The target was the acyl carrier protein from Bauldia.

Target sequence: MDTLGRVQKIIAEQLERPSDDVRPETRLENLGDSLDLIEVVYALEVEFKVDVPLNSKAPGESLDTVQDVARIIDRLVAEREAA

Starting minibinder sequence: SNRAREKLKKLKFISIKLIDEFDELKEESDEDDKEIIEILIEVLSDIIDKIEEVLENGDGSDDELEEVIEEVRAILRVIVEIFIILIARNNN

All the structures and effects described here are model predictions, and none has been tested by experiment.

According to the modelling, R73F, in the binder's third helix, appeared to compromise binding. The arginine had rested against the target's L35 and formed salt bridges with its D36 and E39. Phenylalanine kept the leucine contact but offered the carboxylates nothing, which probably explains the loss. The starting design remained the current lead.

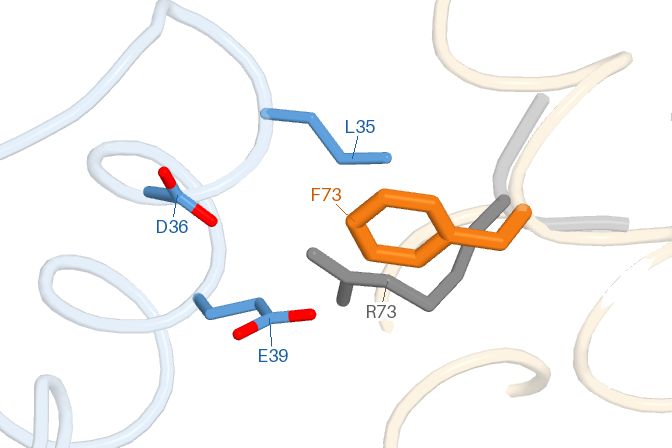
R73F is shown with the target's L35, D36 and E39, with the old side chain in gray, the new one in orange and target residues in blue. The close-ups each come from a single predicted structure, whose polar contacts are dashed; a bond that most other predictions lack is treated as absent in the text.

With R77Q+V80I made in the same helix, recognition of the target was predicted to deteriorate. Glutamine reduced a salt bridge with the target's D33 to a hydrogen bond, while the bulkier isoleucine touched L35 and I38 instead of S34 and I38. The binder's E81 also lost its hydrogen bond to S34. Either swap could have been responsible, and neither was kept.

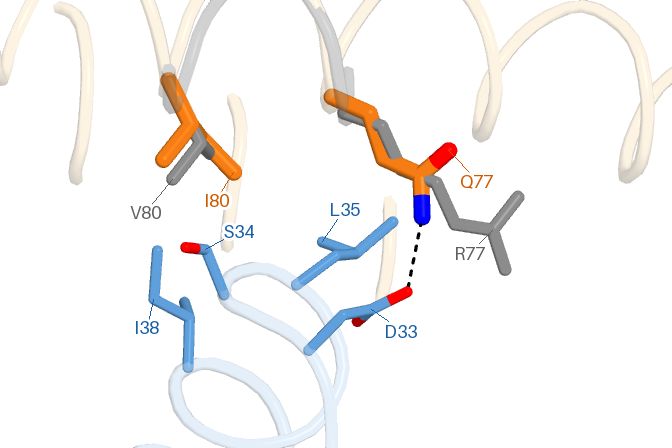
R77Q+V80I is shown with the target's D33, S34, L35 and I38.

Once I87H was introduced near the end of that helix, the binder was expected to hold the target more loosely. Histidine lay against the target's N55 just as isoleucine had, so the contacts did not explain the drop. Isoleucine stayed.

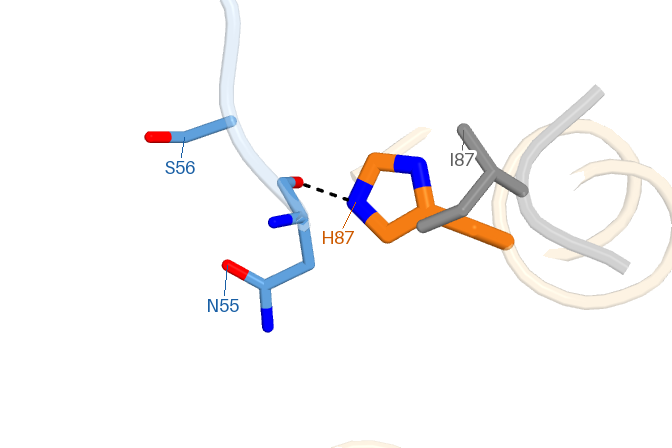
I87H is shown with the target's N55 and S56.

K17L, in the first helix, pushed predicted binding downward. The lysine had formed salt bridges with the target's E45 and D51, donated a hydrogen bond to the V52 backbone and leaned on L54. Leucine preserved only the L54 contact. This acidic pocket seemed to need the charged tip as well as the hydrocarbon stem, and lysine was retained.

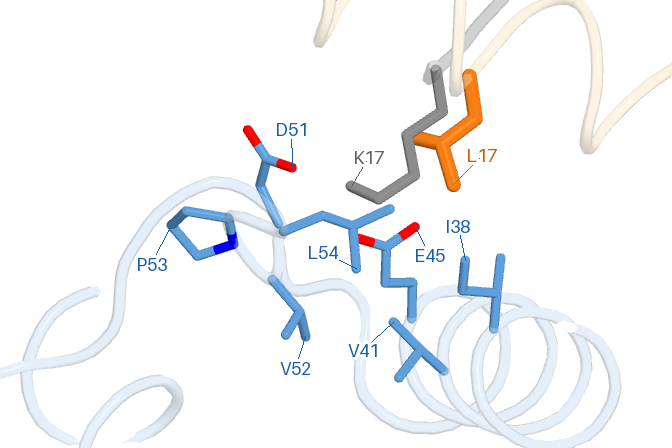
K17L is shown with the target's E45, D51, V52, L54 and neighbouring residues.

The V80A variant, set against the current lead, was a stronger binder in the model. Valine had touched the target's S34 and I38, whereas alanine reached only S34, and the binder's R77 now nestled against D33. Removing bulk may have let the third helix settle more comfortably on the target. This variant became the current lead.

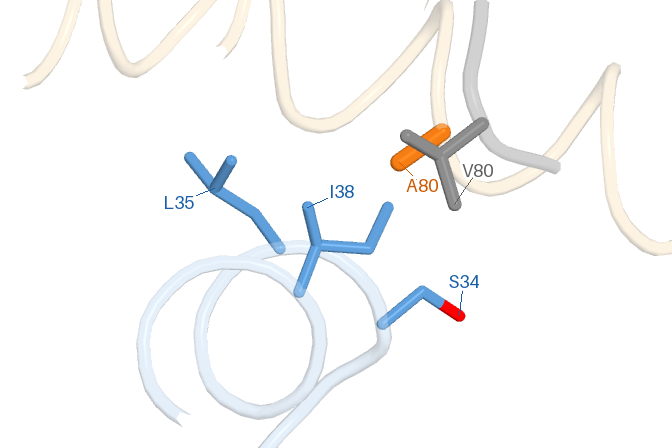
V80A is shown with the target's S34, L35 and I38.

In the calculations, R77L appeared to weaken binding. Leucine sat against the target's D33 and L35 but could not replace arginine's salt bridge to D33. The binder's R73 picked up that aspartate while letting go of E39, which paired with the binder's K10 instead. The reshuffling apparently did not compensate, and the swap was dropped.

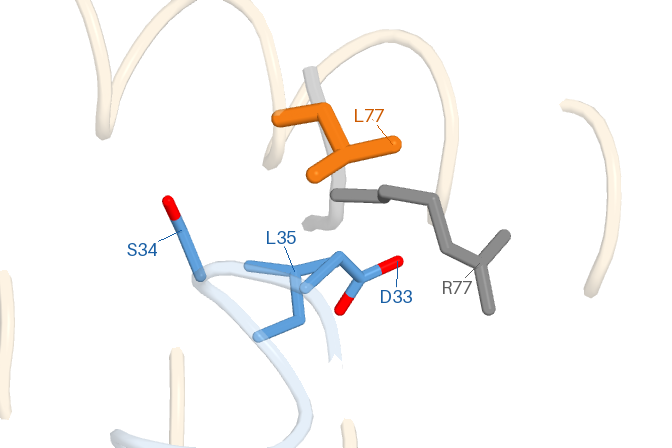
R77L is shown with the target's D33, S34 and L35.

When A80N was made, predicted recognition deteriorated sharply. Asparagine turned alanine's simple contact with the target's S34 into a hydrogen bond, but the binder's R73 lost its salt bridge to E39 and R77 fitted less closely against D33. The larger side chain probably disturbed the seating of the helix, so alanine stayed.

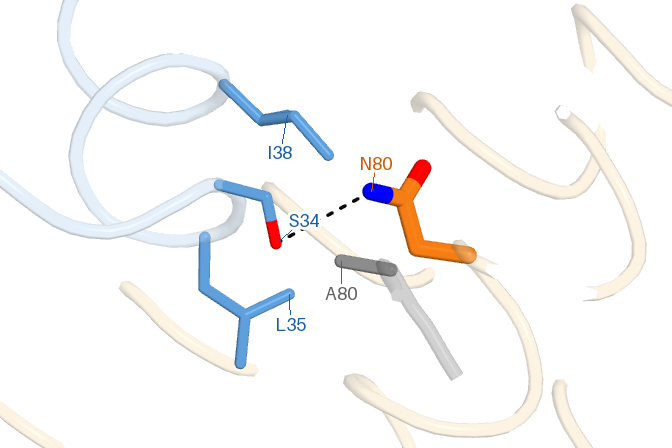
A80N is shown with the target's S34, L35 and I38.

With R77N in place, the modelled binder gripped the target more loosely. Asparagine touched the target's D33 and L35 and hydrogen-bonded to the L35 backbone, but the salt bridge to D33 was gone. Neither a greasy nor a neutral polar replacement had matched arginine, suggesting that its charge mattered. The current lead stood.

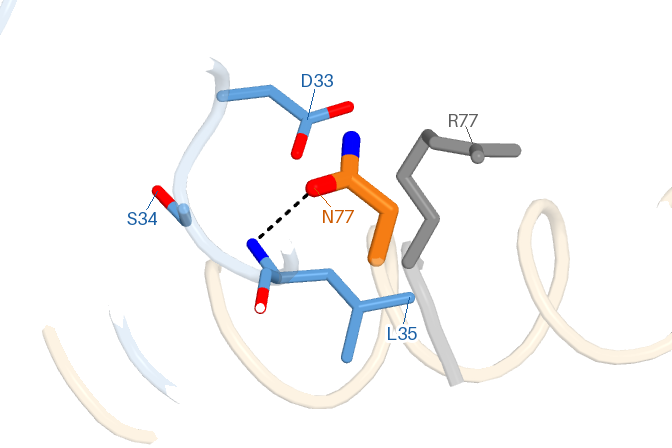
R77N is shown with the target's D33, S34 and L35.

K17E+L76A drove predicted binding steeply downward and was discarded. Glutamate lost lysine's hold on the target's E45, D51, V52 and L54 and lay against Y42 instead, while the binder's E21 lost its hydrogen bond to the L54 backbone. Alanine at 76 still touched the target's L35, as leucine had. An acid facing an acidic pocket was the likelier culprit, although the pairing left that unproven.

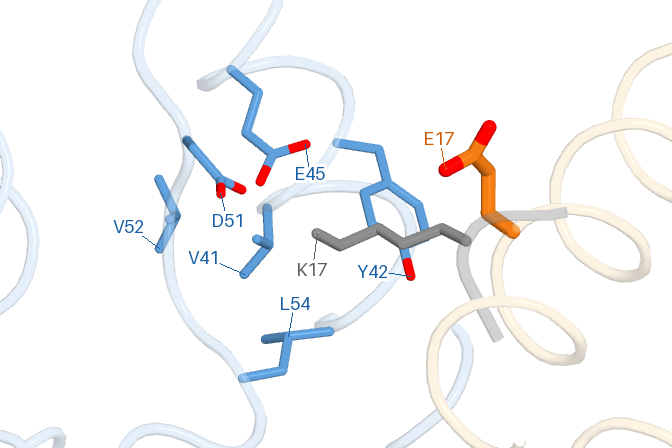
K17E is shown with the target's Y42, E45, D51, V52, L54 and nearby V41.

Compared with the current lead, the F83M variant was a weaker predicted binder. The phenylalanine ring, on the third helix, had lain against the target's L54, which methionine only grazed. A broad, rigid surface seemed to cover this loop leucine better than a flexible chain, and phenylalanine was kept.

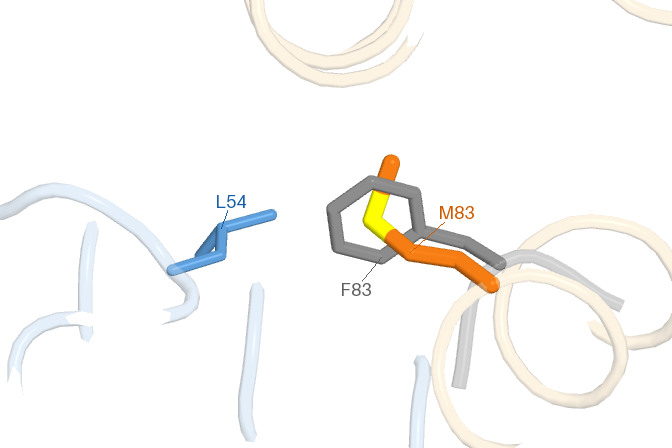
F83M is shown with the target's L54.

By the model's account, A80E compromised binding severely. Glutamate hydrogen-bonded to the target's S34 and reached I38, but the binder lost the salt bridge from R73 to E39 and the hydrogen bond from E81 to S34. Extra bulk and a negative charge near an acidic surface may both have hurt. The swap was not retained.

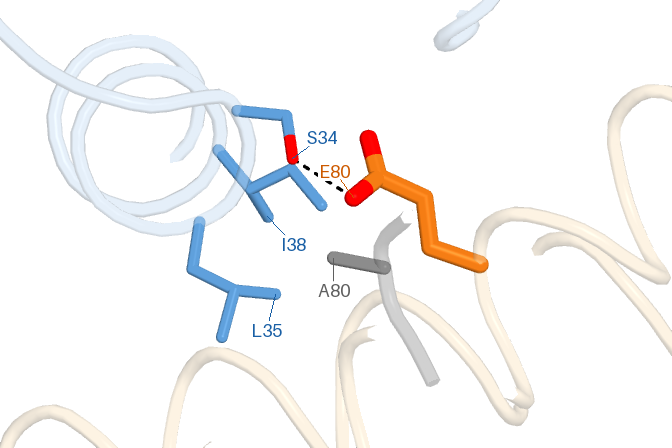
A80E is shown with the target's S34, L35 and I38.

With L76A+A80H, recognition was expected to deteriorate. Alanine at 76 maintained contact with the target's L35, and histidine hydrogen-bonded to S34 and touched I38. The binder's R73 again lost E39, although its K10 gained salt bridges to the target's E16 and E39. This resembled the other enlargements at 80, but the swaps could not be judged separately, and both were left behind.

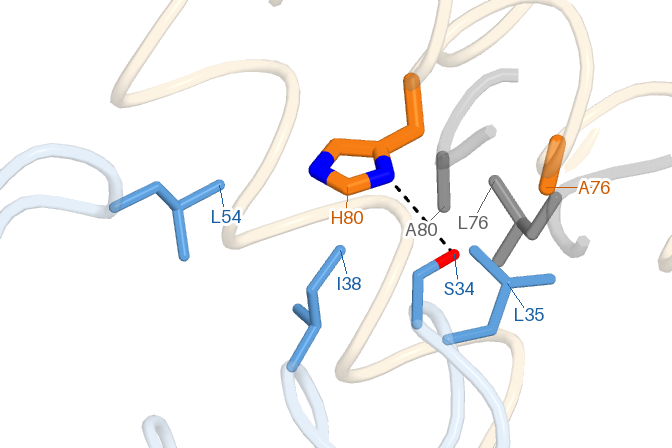
L76A+A80H is shown with the target's S34, L35, I38 and L54.

Once K10M was introduced into the first helix, the binder was predicted to hold the target more tightly. In the current lead, lysine had hydrogen-bonded to the target's Q14 and touched Y42. Methionine gave up that bond and lay across E39 and Y42, while the binder's I14 regained contact with I38. A flexible nonpolar chain plausibly suited the tyrosine ring and the glutamate's stem. The swap joined V80A in the current lead.

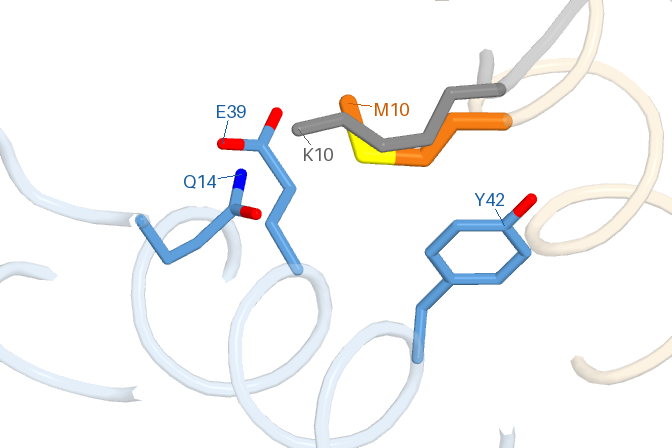
K10M is shown with the target's Q14, E39 and Y42.

I84F, in the third helix, moved computed binding upward. Isoleucine had only brushed the target's S34, whereas phenylalanine settled against both S34 and I38, and the binder's A80 gained contact with L35. The ring probably filled space left empty one helical turn beyond the alanine. It was carried into the current lead.

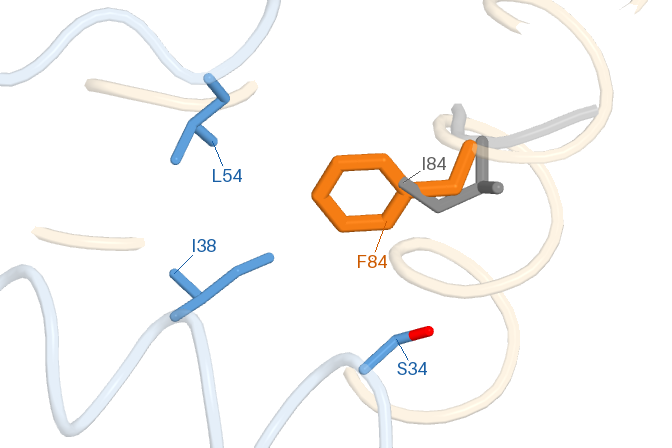
I84F is shown with the target's S34, I38 and L54.

Set against that lead, the A80Q variant was a far weaker binder in the prediction. Glutamine hydrogen-bonded to the target's S34 and touched I38 rather than L35, while the binder's F84 lost its contacts with S34 and I38. The longer side chain seemed to compete with the ring for the same surface, so alanine remained.

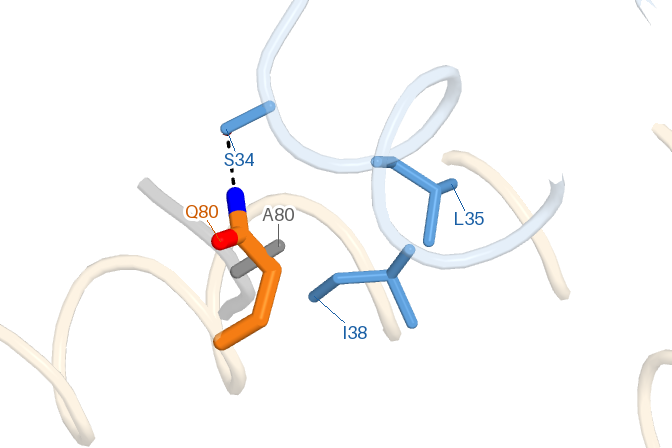
A80Q is shown with the target's S34, L35 and I38.

In the model, E21K, on the first helix, appeared to damage binding badly. Glutamate had rested on the target's L54 and hydrogen-bonded to its backbone, but lysine made only glancing contact with L54 and N55. A carboxylate can accept a hydrogen bond from a backbone amide, which lysine's charged tip cannot. The swap was rejected.

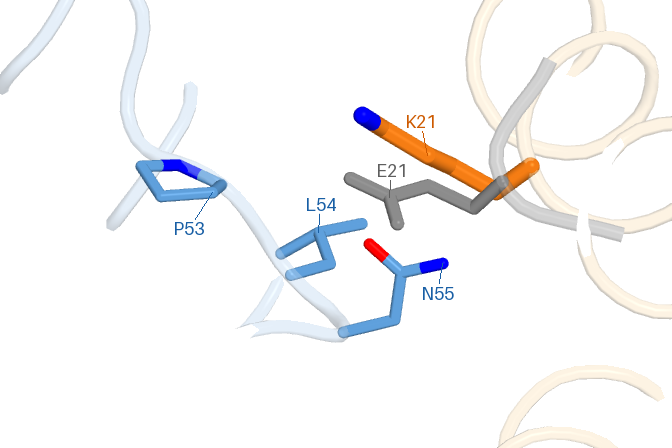
E21K is shown with the target's P53, L54 and N55.

When E21Y was made, predicted recognition declined. Tyrosine kept contact with the target's L54 but hydrogen-bonded to the backbone of V52 instead, and the binder's K17 lost its own contacts with V52 and L54. The ring seemed to intrude on the lysine's site while abandoning glutamate's backbone bond. Glutamate stayed.

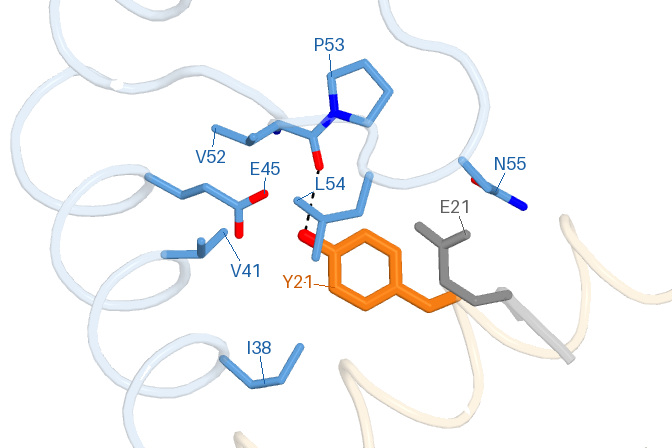
E21Y is shown with the target's V52, L54 and surrounding residues, including E45.

Once F13H+E81A was adopted, the binder held the target more tightly in the model. Histidine, on the first helix, preserved phenylalanine's contact with the target's Y42 and added a hydrogen bond to E45. Position 81 only skimmed the target's S34 before and after, though alanine removed a negative charge near an acidic surface. Either swap may have helped, and both were carried forward.

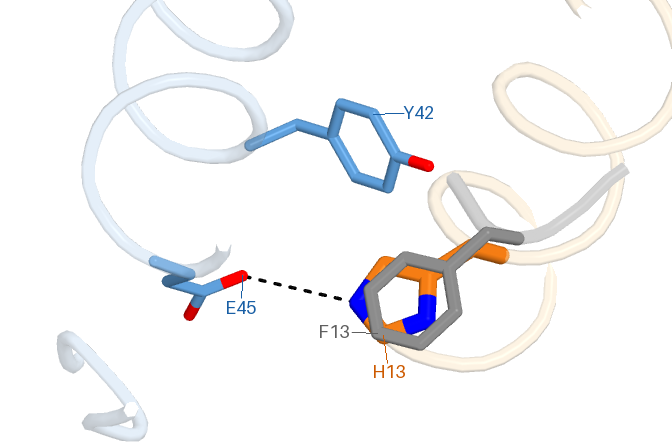
F13H is shown with the target's Y42 and E45.

That variant, carrying K10M+F13H+V80A+E81A+I84F, was the best of the run. It was predicted to bind far better than the starting design, and its interface was modelled with confidence.

Final sequence: SNRAREKLKMLKHISIKLIDEFDELKEESDEDDKEIIEILIEVLSDIIDKIEEVLENGDGSDDELEEVIEEVRAILRVIAAIFFILIARNNN

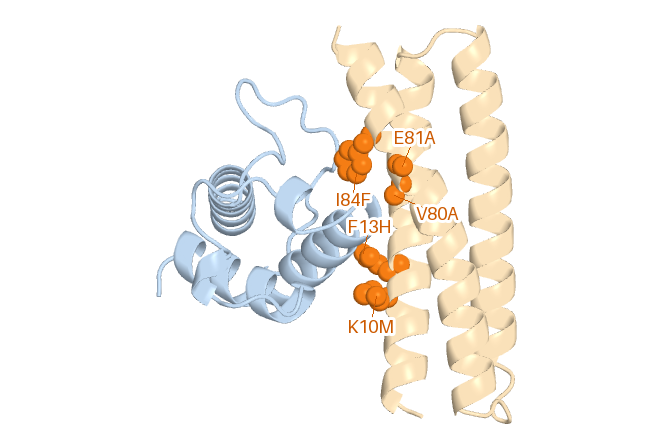
The final complex is shown with the target in pale blue, the binder in pale orange and the side chains that differ from the start as orange spheres.

For this target, the predictions favor positive charges placed against its acidic residues: the binder's K17 facing E45 and D51, R73 facing E39, and R77 facing D33. They also favor glutamate at 21, where it can hydrogen-bond to the target's L54 backbone.

Around those polar anchors, the predictions favor nonpolar cover, with methionine at 10 against the target's E39 and Y42, phenylalanine at 83 against L54, and phenylalanine at 84 against S34, L37 and I38. Isoleucine was preferred to histidine at 87. The binder's I14 and L76 lay against I38 and L35 respectively, though neither was tested alone. Histidine at 13 can meet both Y42 and E45, but its predicted benefit was seen only together with alanine at 81.

Position 80 should stay small, since every larger residue tried there fared worse than alanine in the model, even those that hydrogen-bonded to the target's S34. The predictions likewise argue against removing the positive charge at 17, 73 or 77, and against trading the glutamate at 21 for lysine or a bulky ring.